The problem at this site is that acidic and basic side chains sit among exposed nonpolar ones, so a binder has to cover greasy surface while accommodating both kinds of charge. The target is an N-acetyltransferase from Gammaproteobacteria, and the starting design is an 84-residue minibinder. Every structure and outcome here is computed, and none is measured.

Target: MELTLRHNPMLDDADCEAILAIHAAVGWDRRMPPAELRTLYQHSGYSLLAERDGRLVGLLRAEEETPIRVWLAEIAVLPGAQSSGVGAALLRRFAEDHRGAYLFTDATLGTEAFFRRHGIHIQQVLEKTLRDQSGT

Starting binder: MDRYELVRREFAEAFGVEERDVDIYAIGPNSVILTFRYRGQRYLAEITLRRGEEPKFSLRAFTSDGRPLRIPARIVEELSRRFR

All changes are in the binder. Each variant is compared with the template, meaning the best design so far.

## Variant 1: P29E, E46D, S64D

If P29E, E46D and S64D were made together, binding would probably be compromised. In the template, P29 rests on target L126, E46 pairs with target R61, and S64 grazes target T39. The variant has no reliable pose. A shorter acid at 46 might struggle to reach R61, but the three effects can't be separated.

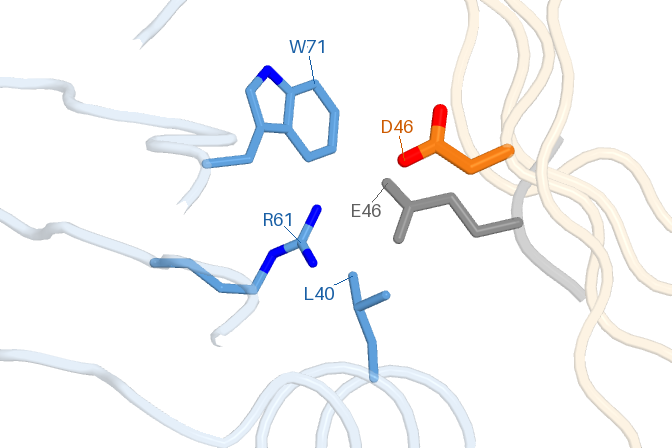
E46D overlaid on the template's pose near target L40, R61 and W71, with the old side chain gray, the new one orange and target residues blue. Dashes in these pictures mark polar contacts in a single prediction; some don't hold up in repeat predictions, and the text doesn't count them.

## Variant 2: Y25R

Y25R is predicted to impair binding. Y25 makes a backbone hydrogen bond with target R31 and lies against target M32, P33 and E36. Arginine could in principle pair with E36, yet no convincing complex emerges, suggesting that the ring's packing matters more.

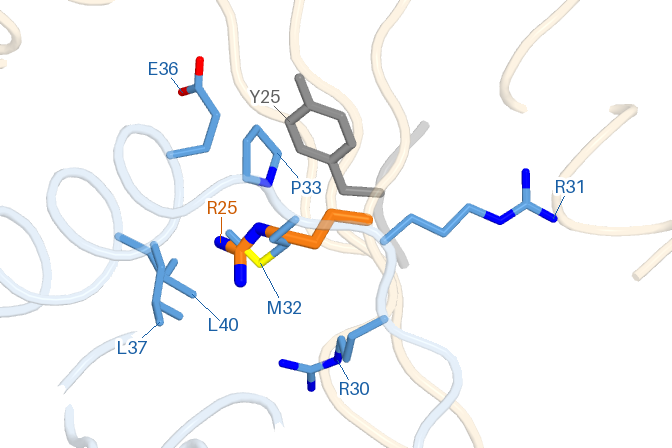
Y25R overlaid on the template's pose near target R31, M32, P33 and E36.

## Variant 3: I33S

Upon I33S, the complex is expected to form less readily. I33 sits against target M32, and with serine the binder's placement becomes uncertain. A small hydroxyl side chain is probably poor cover for methionine.

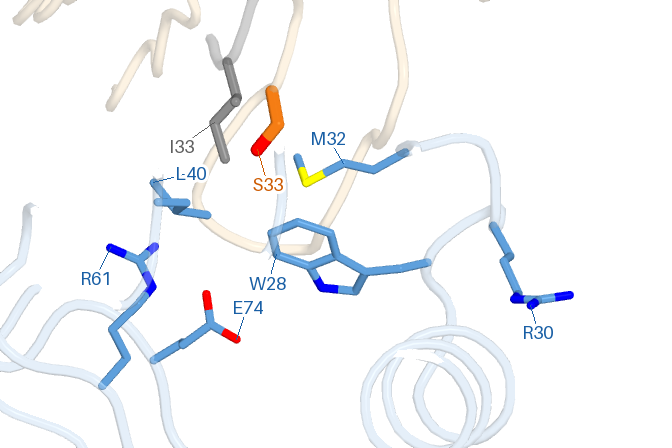
I33S near target W28, M32 and L40.

## Variant 4: R50K

As a result of R50K, predicted affinity decreases. R50 forms a salt bridge with target E65 and leans on target W71 and Q123. Lysine keeps the charge but yields no trustworthy pose, so arginine's reach or flat guanidinium group may be what counts.

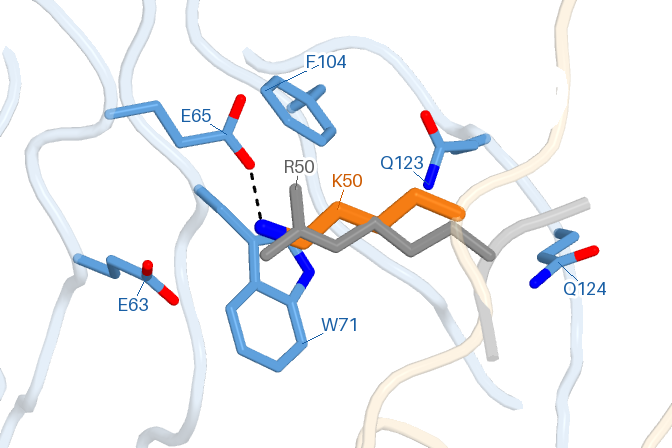
R50K near target E65, W71 and Q123.

## Variant 5: Y4L, T35S, S64E

With Y4L, T35S and S64E, the modelled hold on the target is about the same. L4 gives up the tyrosine's hydrogen bonds to target D29 and its packing on D29 and R31. S35 only brushes target E36, where threonine packed, and E64 skims target T39 and H43. Meanwhile, binder Y25 gains a hydrogen bond to E36 and binder L44 settles against it. Either Y4 contributes little or the gains offset its loss.

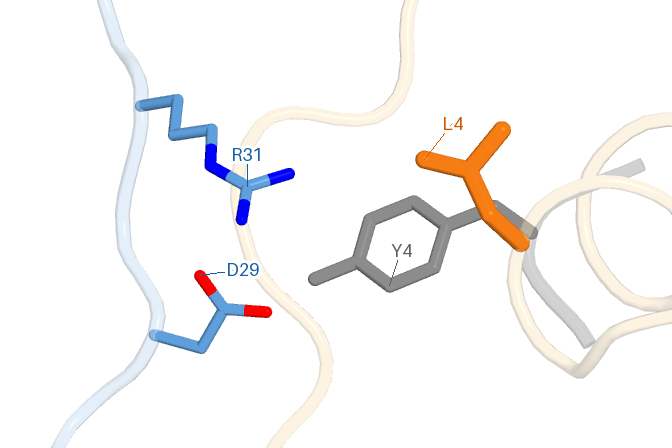
Y4L beside target D29 and R31.

## Variant 6: L44D

If L44D were made, binding would probably suffer. L44 nestles against T39 and L40 on a target helix, and the aspartate version finds no dependable pose. The likely cost is placing a charge on nonpolar surface, close to the target's acidic E36.

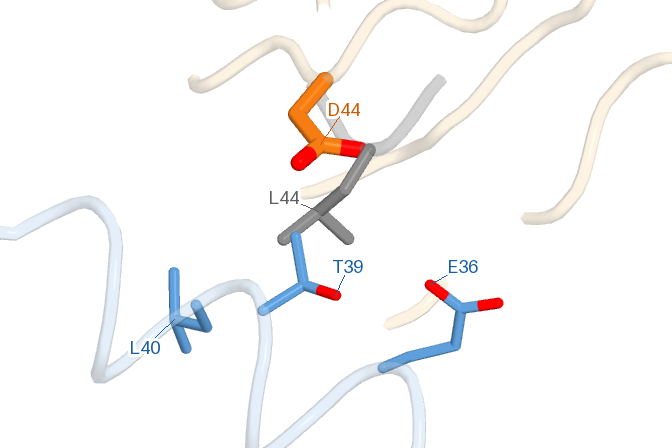
L44D overlaid on the template's pose near target E36, T39 and L40.

## Variant 7: N30M, R42W, S64T

Combining N30M, R42W and S64T impairs predicted binding. Methionine can't reproduce N30's side-chain hydrogen bonding at target D106, and tryptophan can't replace R42's salt bridge to target E36. S64 only skirts target T39 to begin with. The pose becomes unreliable, and either polar loss could be responsible.

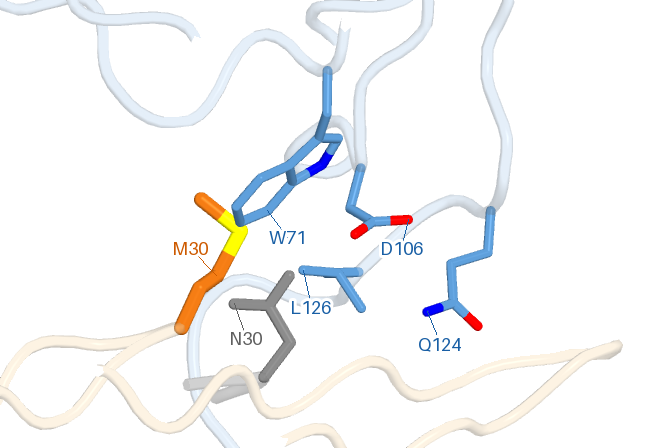
N30M near target D106, Q124 and L126.

## Variant 8: T35Y, L44M, R50N

Upon T35Y, L44M and R50N, the modelled complex forms less readily. These positions originally meet target E36, T39/L40 and E65/W71/Q123, respectively, and the variant can't be placed with confidence. Asparagine lacks arginine's reach, which fits the R50K result, but crowding by tyrosine or a poorer methionine fit could also contribute.

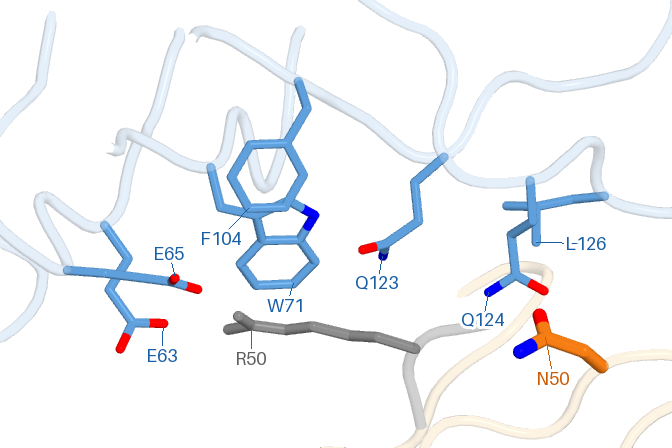
R50N overlaid on the template's pose near target E65, W71 and Q123.

## Variant 9: F15M, A26D, R42K

As a result of F15M, A26D and R42K, predicted affinity increases greatly. A26 simply touched target R30, whereas D26 keeps that contact and adds salt bridges to target R30 and R131. K42 preserves the bridge to target E36, and position 15 stays off the interface. Binder L44 and F62 gain packing on target E36 and T39, respectively, while binder Y4 loses its bond to the target D29 backbone.

An acid between two arginines is the most plausible explanation, though it isn't tested alone. All three changes enter the template.

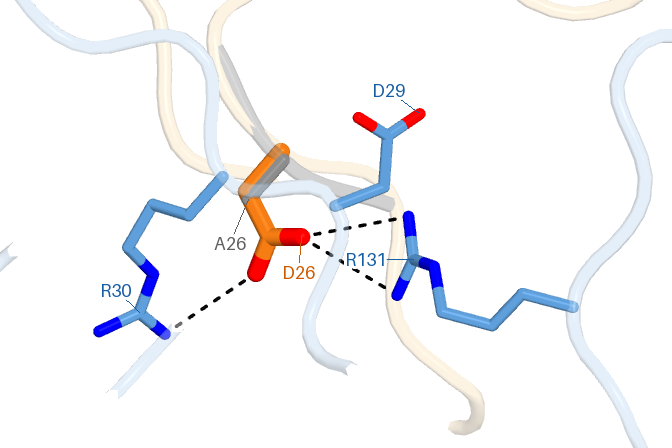
A26D near target D29, R30 and R131.

## Variant 10: T35S

With T35S, the predicted hold tightens. Dropping the methyl group leaves position 35 hardly in contact with target E36. Binder L44 also stops packing there, while binder Y25 gains a hydrogen bond to it. That bond appeared with S35 in variant 5 too, so serine may give the glutamate room to turn. T35S is carried forward.

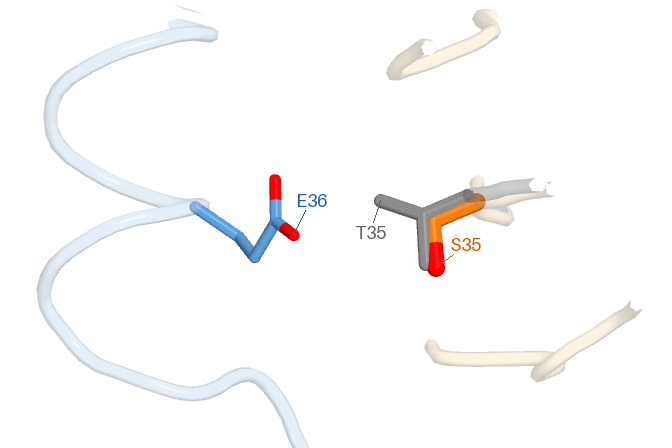
T35S beside target E36.

## Variant 11: L44K, E54K

If L44K and E54K were made, binding would probably be severely compromised, and no credible pose is found. In this template E54 has no lasting target contact, while L44 covers target T39 and L40. Given L44D, I suspect this patch dislikes either charge, though the reversal at 54 may contribute.

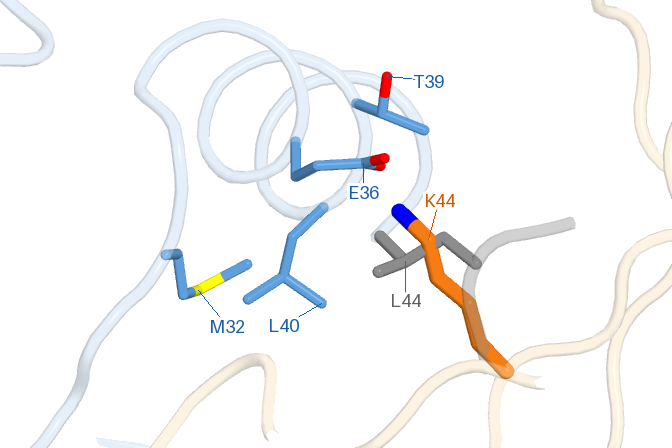
L44K overlaid on the template's pose near target E36, T39 and L40.

## Variant 12: E46A

E46A is worth a look because it sharply impairs predicted binding. E46 bridges to target R61 while sitting near the like-charged target E63, and alanine makes no steady contact at all. The salt bridge apparently far outweighs any repulsion.

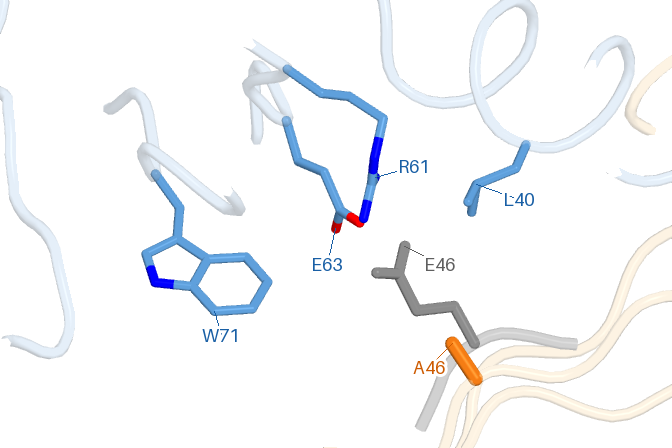
E46A near target R61, E63 and W71.

## Variant 13: L44K, P55Q, G66H

Upon L44K, P55Q and G66H, the complex is expected to form much less readily, and its pose is uncertain. Lysine again replaces the leucine covering target T39 and L40. P55 has no regular target contact, but G66 makes a backbone hydrogen bond to target H43, and histidine might distort that loop. L44K remains a suspect without being isolated.

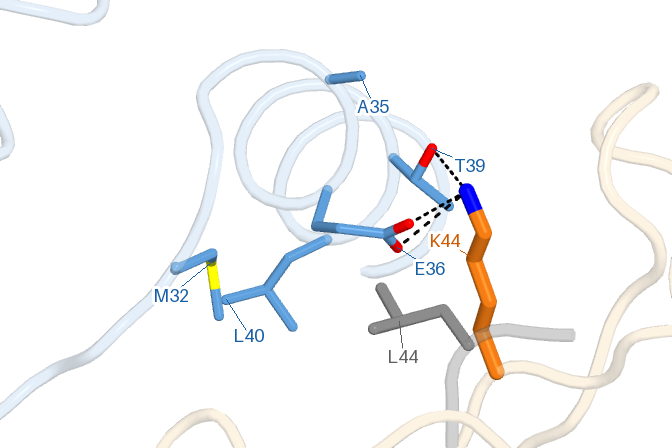
L44K near target E36, T39 and L40.

## Variant 14: R51Y

As a result of R51Y, computed affinity decreases. R51 only grazes target Q123 and Q124, whereas tyrosine packs on target L126. However, binder P29 and N30 both lose L126, and binder Y25 loses its bond to target E36. The ring seems to displace existing packing.

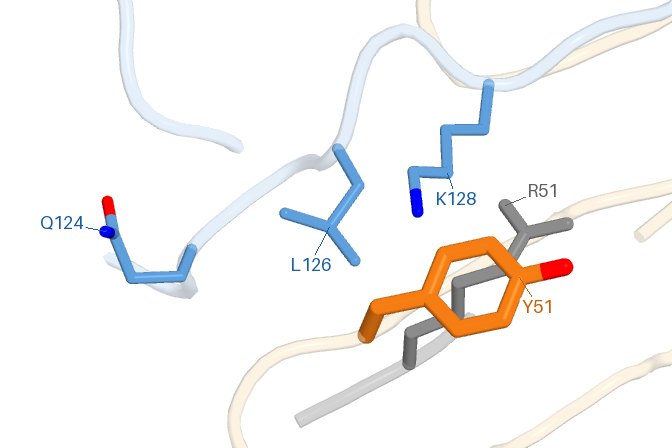
R51Y near target Q124, L126 and K128.

## Variant 15: R20E, P68N

With R20E and P68N, the modelled hold tightens. Neither loop position contacts the target steadily before or after, and binder Y25 loses its hydrogen bond to target E36, so the contacts don't explain the gain. Overall charge or loop conformation might. Both changes join the template.

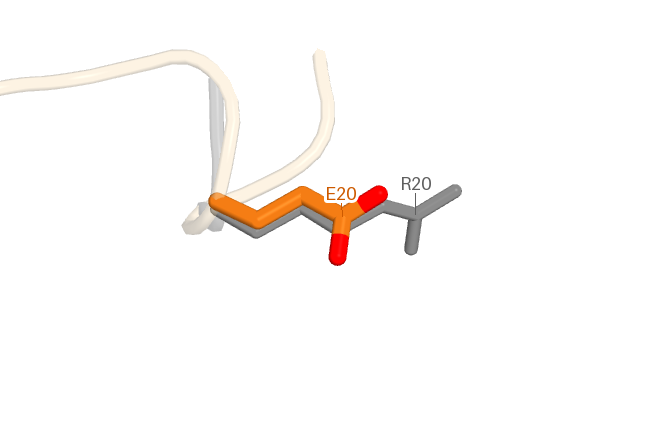
R20E, with no target residue close enough to be drawn.

## Variant 16: L49I, F62L

If L49I and F62L were made, binding would probably be much weaker. I49 keeps the backbone hydrogen bond to target Q124. L62 still reaches target T39 but loses phenylalanine's contact with target H43, and binder S64 and G66 lose their backbone bonds to H43 too.

Binder Y25 regains its bond to target E36, D26 bridges to target R131, and E46 picks up target W71, but these don't compensate. Losing the ring beside H43 is the likelier cause, although L49I can't be cleared.

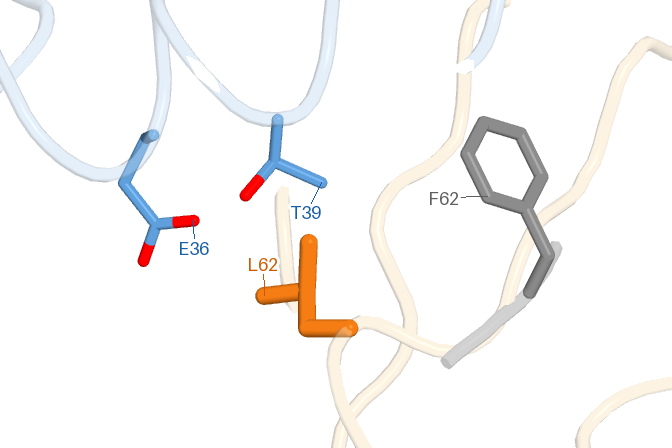
F62L, with the template overlaid on the new pose, near target E36 and T39.

## What this target wants

The best design is variant 15, carrying F15M, R20E, A26D, T35S, R42K and P68N. It has a confidently modelled interface and is predicted to bind far better than the start.

Final binder: MDRYELVRREFAEAMGVEEEDVDIYDIGPNSVILSFRYRGQKYLAEITLRRGEEPKFSLRAFTSDGRNLRIPARIVEELSRRFR

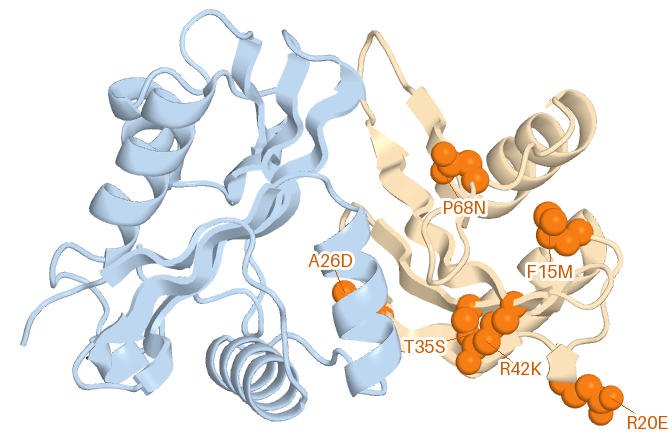
The final complex, with the target pale blue, the binder pale orange and the changed side chains as orange spheres.

The predictions favor well-placed charges: binder E46 at target R61, an acid at binder 26 beside target R30, and a base at 42 facing target E36. Only the first is tested in isolation. Arginine is preferred to lysine at 50, although in the final model it engages target Q123 and no longer E65.

For packing, they favor binder Y25 and I33 around target M32, L44 over target T39 and L40, and probably F62 against target H43. Serine is preferred to threonine at 35. Binder N30's hydrogen bond to target D106 and the backbone bonds to target R31, H43 and Q124 also look worth preserving.

They argue against putting charged or small polar side chains on the nonpolar patches, removing the acid at 46, or adding a ring at 51 that competes with binder P29 and N30 for target L126.